User: A phenylalanine on one strand of bacterial dTDP-4-dehydrorhamnose 3,5-epimerase marks a hydrophobic corner of a largely polar site. I want to understand how changes to an antibody Fv affect its fit there.

Target: MKFEELSLSGAYLIHFDPFQDHRGSFSRIFCQEAFKREGLEHHFSQVNISFNKSKNTLRGLHFQISPYEEVKLISCTKGSVFDVIVDLRKDSKTYGKWQSVELSQKCSQALYVPKNFAHGFKTREDESELLYLISSPYIQNAAAGIYWRDPTLKIEWPDGPPILSSRDSELPKFTEVF

Starting Fv: VH: QVQLQQSDAELVKPGASVKISCKASGYNLFALTDHWAKQKPEQGLEWIGYIIAWPEYTKYNEKFKGKATLTADKSSSTAYMQLNSLTSEDSAVYFCKRQELPHWGQGTTLTVSS VL: DIQMTQSPASLSVSVGETVTITCRASENIDEEVAWYQQKQGKSPQLLVYAASQLADGVPSRFSGSGSGTQYSLKINSLQSEDFGSYYCQHYYSSLRTFGGGTRLEIK

Computed backbone of the complex, before any changes:
Amino acid sequence: MKFEELSLSGAYLIHFDPFQDHRGSFSRIFCQEAFKREGLEHHFSQVNISFNKSKNTLRGLHFQISPYEEVKLISCTKGSVFDVIVDLRKDSKTYGKWQSVELSQKCSQALYVPKNFAHGFKTREDESELLYLISSPYIQNAAAGIYWRDPTLKIEWPDGPPILSSRDSELPKFTEVF
Amino acid sequence: QVQLQQSDAELVKPGASVKISCKASGYNLFALTDHWAKQKPEQGLEWIGYIIAWPEYTKYNEKFKGKATLTADKSSSTAYMQLNSLTSEDSAVYFCKRQELPHWGQGTTLTVSS
Amino acid sequence: DIQMTQSPASLSVSVGETVTITCRASENIDEEVAWYQQKQGKSPQLLVYAASQLADGVPSRFSGSGSGTQYSLKINSLQSEDFGSYYCQHYYSSLRTFGGGTRLEIK
Repeated sequence: MKFEELSLSGAYLIHFDPFQDHRGSFSRIFCQEAFKREGLEHHFSQVNISFNKSKNTLRGLHFQISPYEEVKLISCTKGSVFDVIVDLRKDSKTYGKWQSVELSQKCSQALYVPKNFAHGFKTREDESELLYLISSPYIQNAAAGIYWRDPTLKIEWPDGPPILSSRDSELPKFTEVF
Repeated sequence: QVQLQQSDAELVKPGASVKISCKASGYNLFALTDHWAKQKPEQGLEWIGYIIAWPEYTKYNEKFKGKATLTADKSSSTAYMQLNSLTSEDSAVYFCKRQELPHWGQGTTLTVSS
Repeated sequence: DIQMTQSPASLSVSVGETVTITCRASENIDEEVAWYQQKQGKSPQLLVYAASQLADGVPSRFSGSGSGTQYSLKINSLQSEDFGSYYCQHYYSSLRTFGGGTRLEIK
């Protein structure tokens, strides 16, 4: 299991090694000892599945406000997604910067998203599925977001009209919240 | 599941102020957006403004600056709209809408009468 | 402010007909448009958001379309429960404006 720090400090791309034989594969996506040794969050209270029926499904950008900030470990178990993170830490050198990662069933990678990042994705294939390990439960009244097509962040999403929830279609702009 | 309950109809005198409430049952006002709209009898909808509860941020239609003031009380999950210096032109139904929810409040009828 | 010119102001139609309501924005609003239905004495209900996406529970006979400055709501095979008023609303640049509304009356 290899930990590659991304350009947004504290976010990691984690490369795992599937064990393969003639029946298929066995993948260790999370190892508490390995994460602890790397100084990363290693206590996850929720495991969630996001199933996305159609290509171009866009969810985000989402975060939870204090004191319910989330660490997320995200892998793609079916299909593929364009995954986006945004640094919301006001004292960070990369404050307000974004980065993308292609996550797919084939990539043997997981994305570690530290606290005070916004997260979203756009699916590249029908029936794409993400597995999340999350350090905090979902708290509806702490749930917040930033508009996916924010004019300040200028995220370069893949082409194609996104399929959005009504909530995500009207999220606040970055400058209204930060 | 979540319902928006607005305060009861108001009958007020010209020159007075009124404060209309919008409460969400089973839902807290931490990180949400509440919109307000006006509808005079047999007329269309007119957007007044919104408040984002965290961090508290307001935006108003220019027509309502000075007329309306939007606030929120997180501990009671209630958004408020205060209308000042009331005239007969302020007689209308006022609706609240939480941006994250698909439905509106039931409306509050305000009648300004001498 | 961005103006929304909604037409027609009223329509009288029979059950089973197809209806198209239009909104023209005074400038490009990048598909940041919602459509609402309001029945007499009730609060508005969301039909369409992001110009073309149906809200949950809205019948498939409703559809939205458009881009740039021109947007439409279409109702196929009109039903008796579809009468009422319809409003477009832009939410471009954090501002909001409703169209003037369309009163849909059943013959």

Expert: The structures and effects discussed here are computed predictions, plausible but unverified by measurement. HC and LC mark the antibody's heavy and light chains, numbered sequentially, and unmarked residues are the target's. Each variant is compared with the reference, the best design so far.

User: I only want better binding. Does HC Gly26Glu and Tyr50His with LC Tyr49Asn and Arg96Val qualify?

Expert: It doesn't; predicted binding drops sharply. In the reference, LC Tyr49 lies along Leu164 to Ser166 and Ser169, and HC Tyr50 hydrogen-bonds to Glu176. Shorter replacements may not reach, but the variant has no reliable placement to inspect.

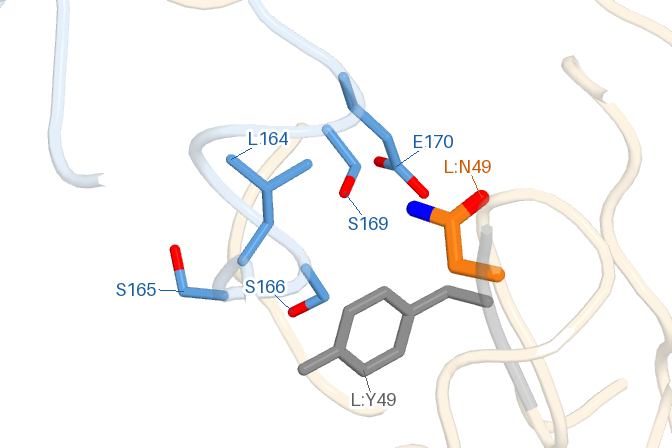
LC Tyr49Asn near Leu164, Ser166 and Ser169, with the old side chain gray, the new one orange and target residues blue. In every panel, a dashed line is a polar contact in that particular model; only those that persist from model to model count as bonds in the text.

User: After HC Tyr27Trp and LC Asp30Glu, does binding go down?

Expert: No, it is predicted to stay about level, so the reference stands. HC Trp27 still rests on Gln140. The longer LC Glu30 adds a salt bridge to Arg149, but HC Ala31 loses its backbone hydrogen bond to Asn141, perhaps offsetting that.

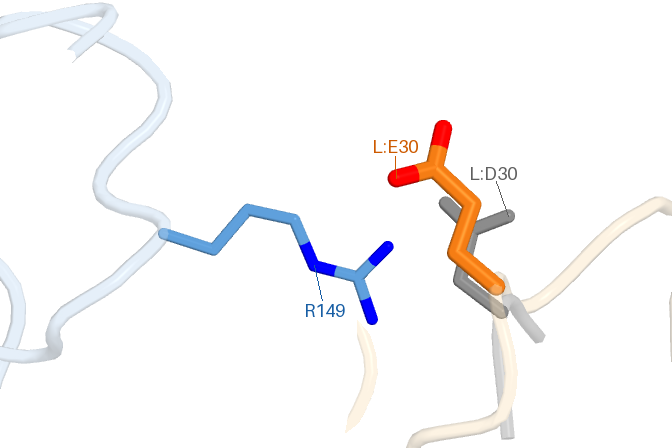
LC Asp30Glu beside Arg149.

User: Do HC Phe30Ile and Tyr57Phe improve or worsen binding?

Expert: Neither; they look neutral in the model and are not kept. HC Ile30 still touches Ile65 and Asn141, trading contact with Ala142 for a backbone hydrogen bond to Asn141. HC Phe57 leans on Glu176 as tyrosine does, suggesting the hydroxyl is dispensable.

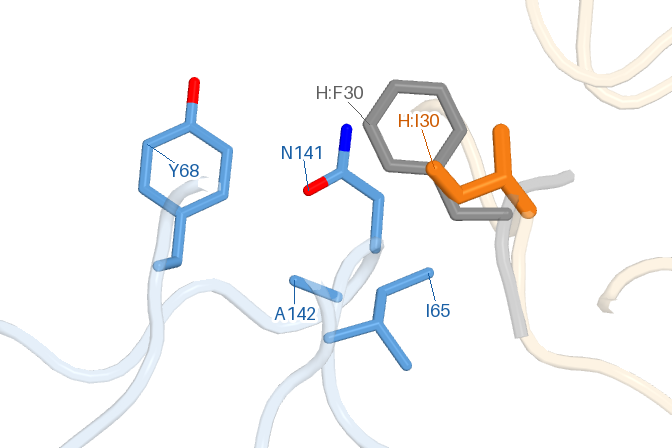
HC Phe30Ile near Ile65, Asn141 and Ala142.

User: Are HC Tyr57His and LC Arg96Met tolerated without loss of affinity?

Expert: No, much of the predicted affinity is lost. In the reference, HC Tyr57 rests against Glu176 and LC Arg96 grazes Glu170. Removing a positive charge near that glutamate may hurt, but without a dependable bound structure the cause stays open.

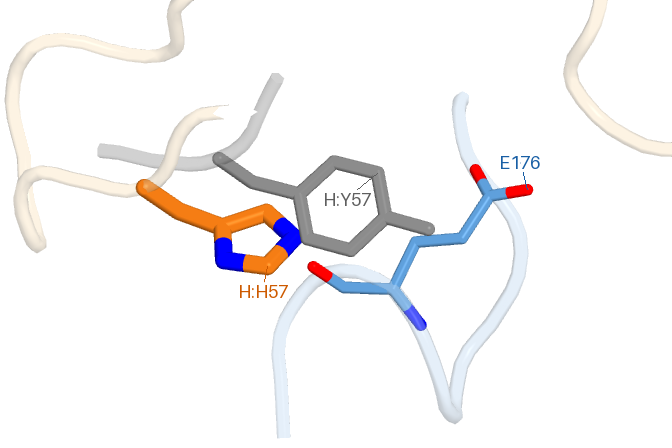
HC Tyr57His beside Glu176.

User: Does HC Gly26Leu, Tyr27Phe and Ala31Met with LC Gln53Leu qualify as an improvement?

Expert: It doesn't; modelled binding falls steeply. None of the new HC residues holds onto the target, so their predecessors' contacts with Gln140, Asn141 and Ala144 go. Methionine may be too bulky for alanine's place. LC Leu53 lies against Ile163 and Leu164 but cannot make glutamine's side-chain hydrogen bonds.

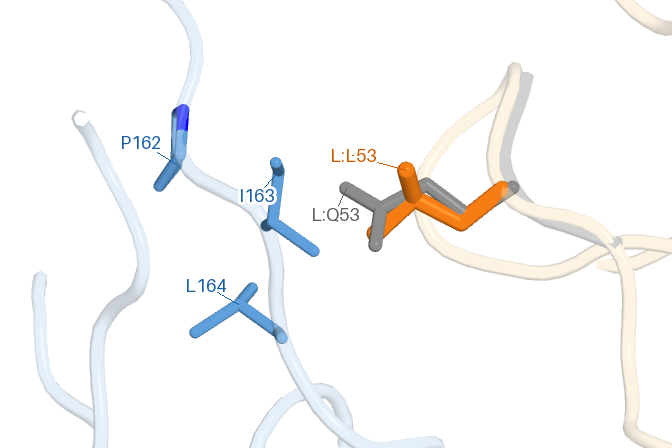
LC Gln53Leu beside Pro162, Ile163 and Leu164.

User: With HC Leu32Asp, Thr33Ser, Tyr57Phe and Glu100Gly, does binding decline?

Expert: No, predicted binding rises instead, and this becomes the reference. HC Asp32 forms a salt bridge with Arg167, where leucine has no lasting contact. HC Gly100 hydrogen-bonds through its backbone to Glu170, which also gains a salt bridge from HC Lys97. Removing the antibody's glutamate plausibly eases repulsion there, though no change is tested alone.

HC Ser33 gives up a faint touch on Pro172, and HC Phe57 stays on Glu176. The gain comes despite losing HC Ala31's bond to Asn141 and LC Tyr91's contact with Glu170.

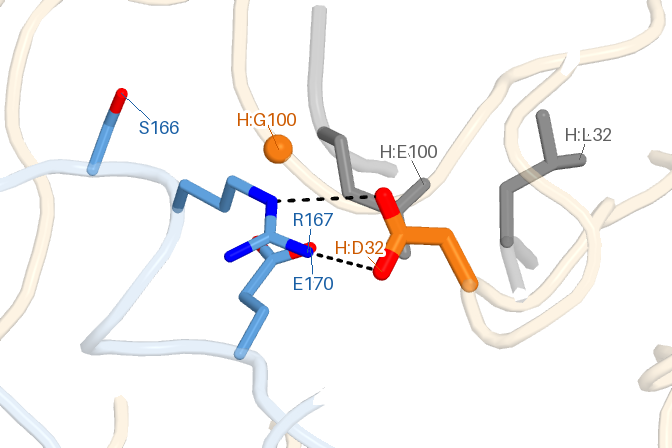
HC Glu100Gly and Leu32Asp near Ser166, Arg167 and Glu170.

User: Do HC Leu29Ser and Leu101Gln improve or worsen binding?

Expert: They improve it in the model, and both join the reference. HC Leu29 rests on Gln140, whereas the small, polar serine hydrogen-bonds to the backbones of Asn141 and Ala143. HC Phe30 takes over from HC Asn28 in bonding to Asn141, while LC Gln53 loses its bond to Pro162. HC position 101 has no stable target contact either way, so serine is the likelier, unproven, contributor.

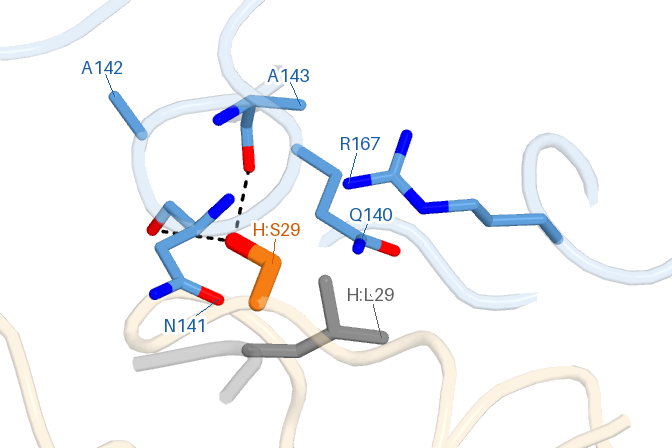
HC Leu29Ser near Gln140, Asn141 and Ala143.

User: Are HC Ala31Leu and LC Tyr49Leu tolerated?

Expert: No, expected affinity falls a long way. LC Leu49 keeps only a contact with Ser166, losing tyrosine's broad coverage and its hydrogen bonds to the Leu164 and Ser166 backbones. HC Leu31 touches more target than alanine, but HC Ser29 loses its bonds, suggesting the extra bulk displaces the loop.

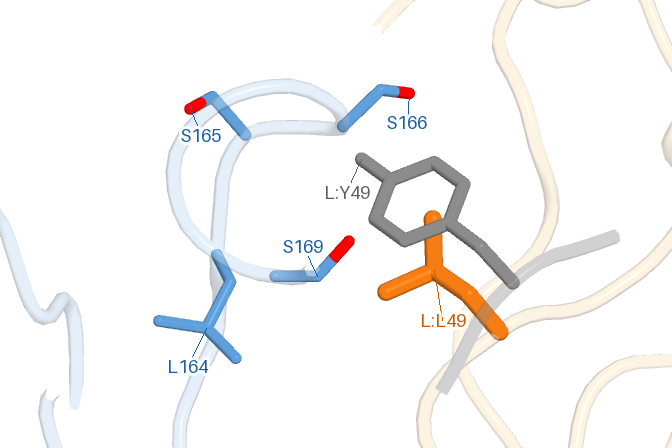
LC Tyr49Leu beside Leu164, Ser165, Ser166 and Ser169.

User: Does combining HC Tyr27Ile, Phe30Leu, Tyr50Phe and Phe57Ile earn a place?

Expert: It doesn't; computed binding goes down. HC Ile27 stays on Gln140, but HC Leu30 retains only the backbone bond to Asn141, and HC Phe50 lacks the hydroxyl that bonds to Glu176. HC Ile57 shifts to Val177, which HC Trp54 and Pro55 release, and the tryptophan also leaves Phe63. New LC bonds to Lys173 apparently cannot compensate.

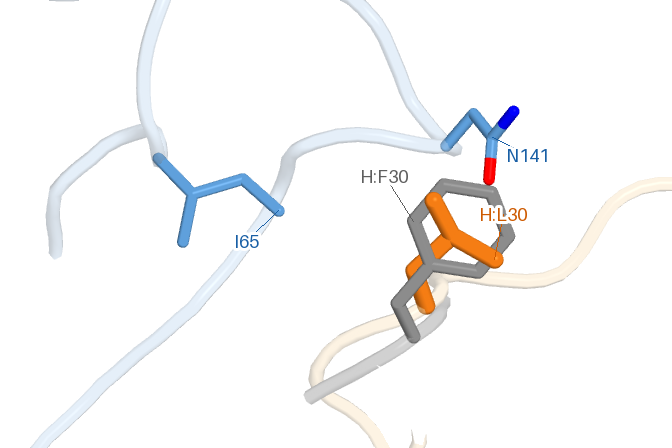
HC Phe30Leu near Ile65 and Asn141.

User: After HC Gly100Asp and LC Ser94Val, does binding go down?

Expert: Yes, drastically in the prediction, with no trustworthy bound arrangement. In the reference, HC Gly100's backbone bonds to Ser166 and Glu170, so aspartate may crowd that spot and repel the glutamate. Valine also lacks the hydroxyl that LC Ser94 offers Glu176.

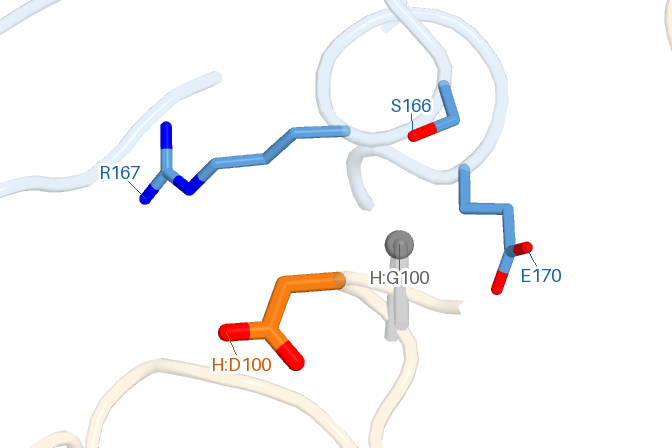
HC Gly100Asp, overlaid on the reference pose, near Ser166, Arg167 and Glu170.

User: Do HC Phe30Tyr and Pro55Leu help or hurt?

Expert: They hurt predicted binding. HC Tyr30 still touches Asn141 but loses the backbone hydrogen bond. HC Leu55 keeps proline's contact with Val177, though it may loosen the loop. LC Gln53 regains its bond to Pro162, so the contacts explain this only partly.

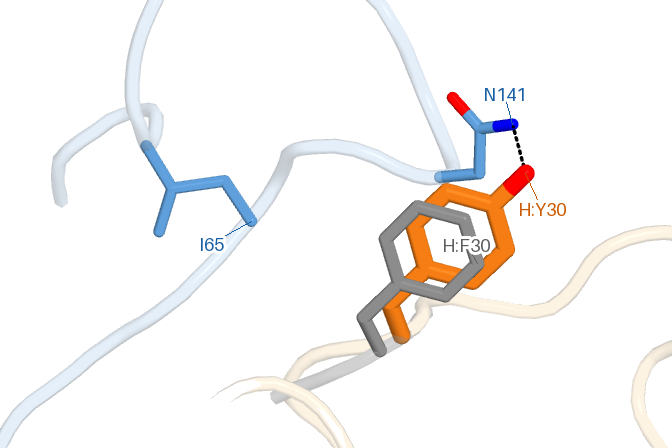
HC Phe30Tyr near Ile65 and Asn141.

User: Are HC Gln99Gly and LC Gln53Leu tolerated without loss of affinity?

Expert: Yes, and predicted affinity even improves, making this the reference. HC Gly99 largely vacates glutamine's place against Glu170, and LC Arg96 forms a salt bridge there, perhaps using the freed room. LC Leu53 sacrifices a hydrogen bond but stays on Ile163 and Leu164, a reasonable hydrophobic match. It also appears in an earlier, much poorer variant, so its own contribution is uncertain.

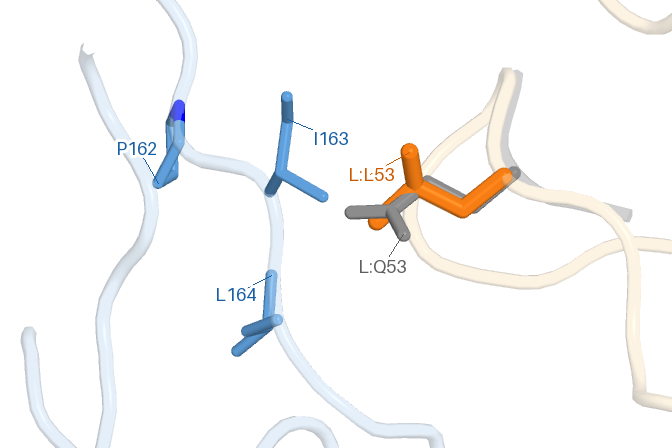
LC Gln53Leu alongside Pro162, Ile163 and Leu164.

User: Does HC Asp32Gln with LC Tyr49Thr qualify as a gain?

Expert: It doesn't; modelled binding is far weaker. Neutral HC Gln32 cannot keep the Arg167 salt bridge, and short LC Thr49 reaches only Ser169, abandoning tyrosine's bonds to the target backbone. HC Gly100's bond to Ser166 and LC Arg96's bridge to Glu170 also disappear.

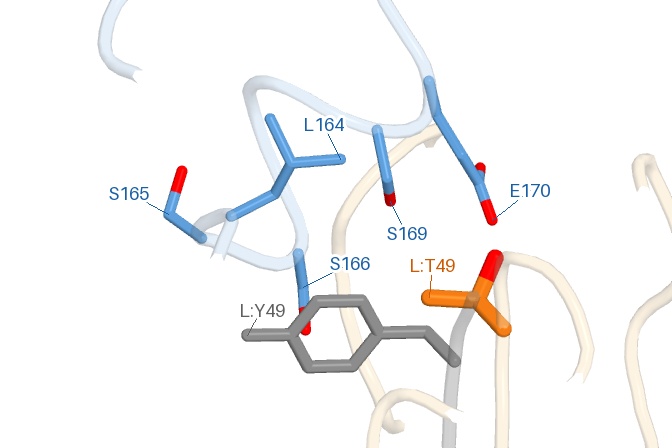
LC Tyr49Thr near Leu164, Ser166 and Ser169.

User: With HC Gly26Asp, Phe30Leu, Asp32Ile and Trp54Asp, does binding fall?

Expert: Yes, the predicted fall is large. HC Trp54 covers Phe63, Ile65 and Val177, a hydrophobic patch that the small, charged aspartate leaves. HC Ile32 loses the Arg167 bridge, HC Leu30 moves from Asn141 to Ile65, and HC Asp26 finds no partner. LC Arg96's bridge breaks too.

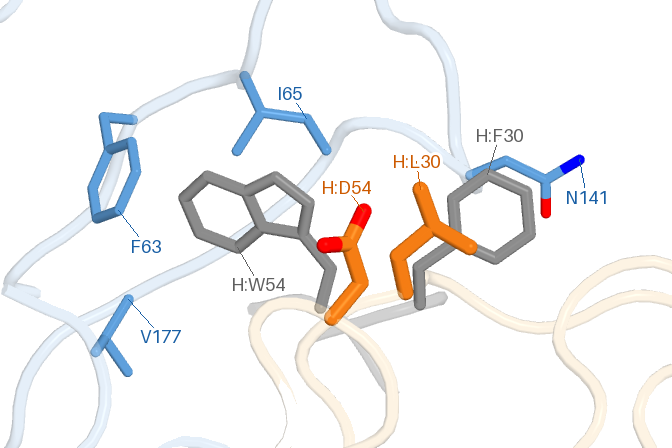
HC Phe30Leu and Trp54Asp near Phe63, Ile65, Asn141 and Val177.

User: Do HC Tyr27Met and Asn28Tyr with LC Tyr49Glu and Ser94Asn improve or worsen binding?

Expert: They worsen it greatly in the model. LC Glu49 bonds to Ser166 and Ser169 but leaves Leu164 and brings negative charge near Glu170, whose bridge to LC Arg96 vanishes. LC Asn94 loses the hydrogen bond to Glu176, and HC Met27 the one to Tyr138. HC position 28 remains peripheral.

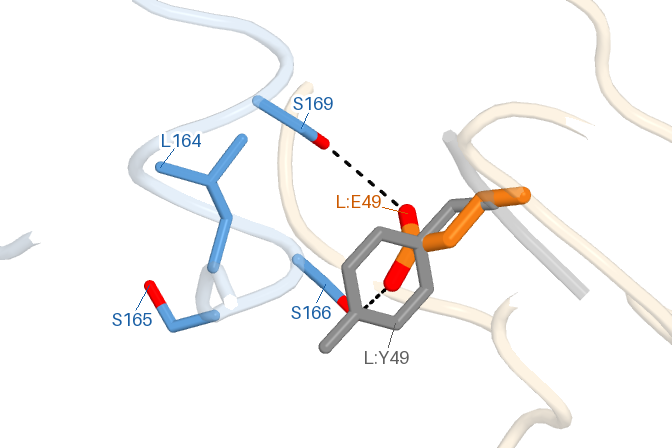
LC Tyr49Glu beside Leu164, Ser166 and Ser169.

User: Are HC Tyr27Ser and Phe57Lys with LC Glu31Thr and Glu32Ile tolerated?

Expert: No, computed affinity drops heavily. HC Ser27 loses Tyr138 and only skims Gln140. HC Lys57 gives up the ring's packing on Glu176 without forming a salt bridge. LC Ile32 touches Tyr147 but no longer hydrogen-bonds to it, LC Thr31 loses a marginal contact with Arg149, and LC Asp30's backbone bond to that arginine goes.

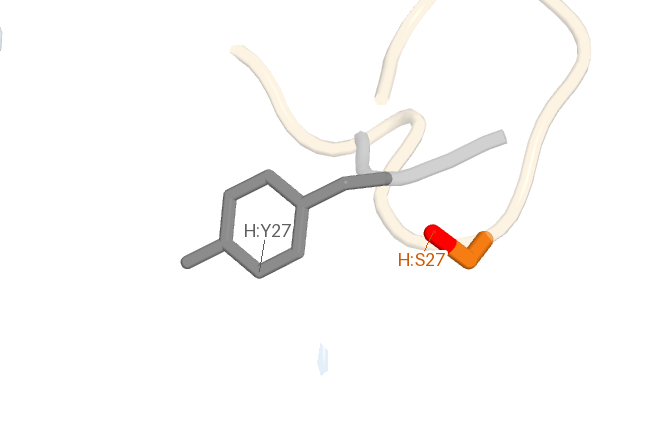
HC Tyr27Ser, with the reference overlaid on the variant's pose and no target residue close enough to draw.

User: Which design comes out best?

Expert: The one carrying HC Leu29Ser, Leu32Asp, Thr33Ser, Tyr57Phe, Gln99Gly, Glu100Gly and Leu101Gln with LC Gln53Leu. It is predicted to bind far better than the start, with a confidently modelled interface.

Final Fv: VH: QVQLQQSDAELVKPGASVKISCKASGYNSFADSDHWAKQKPEQGLEWIGYIIAWPEFTKYNEKFKGKATLTADKSSSTAYMQLNSLTSEDSAVYFCKRGGQPHWGQGTTLTVSS VL: DIQMTQSPASLSVSVGETVTITCRASENIDEEVAWYQQKQGKSPQLLVYAASLLADGVPSRFSGSGSGTQYSLKINSLQSEDFGSYYCQHYYSSLRTFGGGTRLEIK

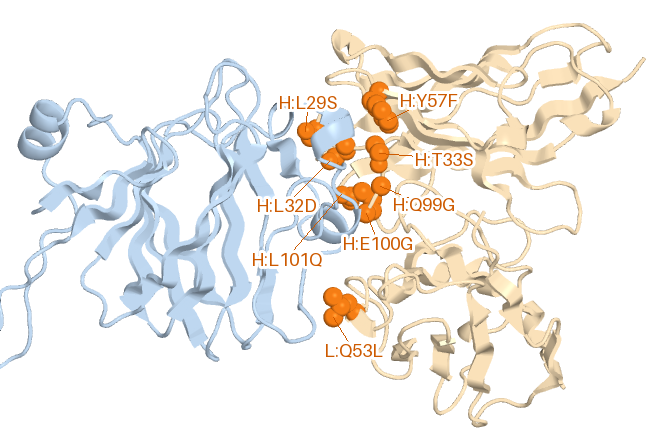
The final complex, with the target pale blue, the antibody pale orange and changed side chains as orange spheres.

User: What does this target want from a binder?

Expert: The predictions favor complementary charges on the helix bearing Arg167 and Glu170: aspartate at HC 32 for the former, and HC Lys97 and LC Arg96 for the latter, with glycines at HC 99 and 100. They favor small residues facing Asn141 to Ala144, namely hydrogen-bonding HC Ser29 and compact HC Ala31.

Aromatics carry much of the remaining modelled interface: LC Tyr49 along Leu164 to Ser166, HC Trp54 over Phe63, Ile65 and Val177, HC Tyr27 on Tyr138, and HC Phe30 on Asn141. Glu176 takes HC Phe57's ring and hydroxyls from HC Tyr50 and LC Ser94, while Tyr147 takes a hydrogen bond with LC Glu32.

The predictions disfavor acidic side chains near Glu170, bulk at HC 31, and replacing LC Tyr49 or HC Trp54 with smaller residues. Because every variant combines changes, each of these preferences remains an inference.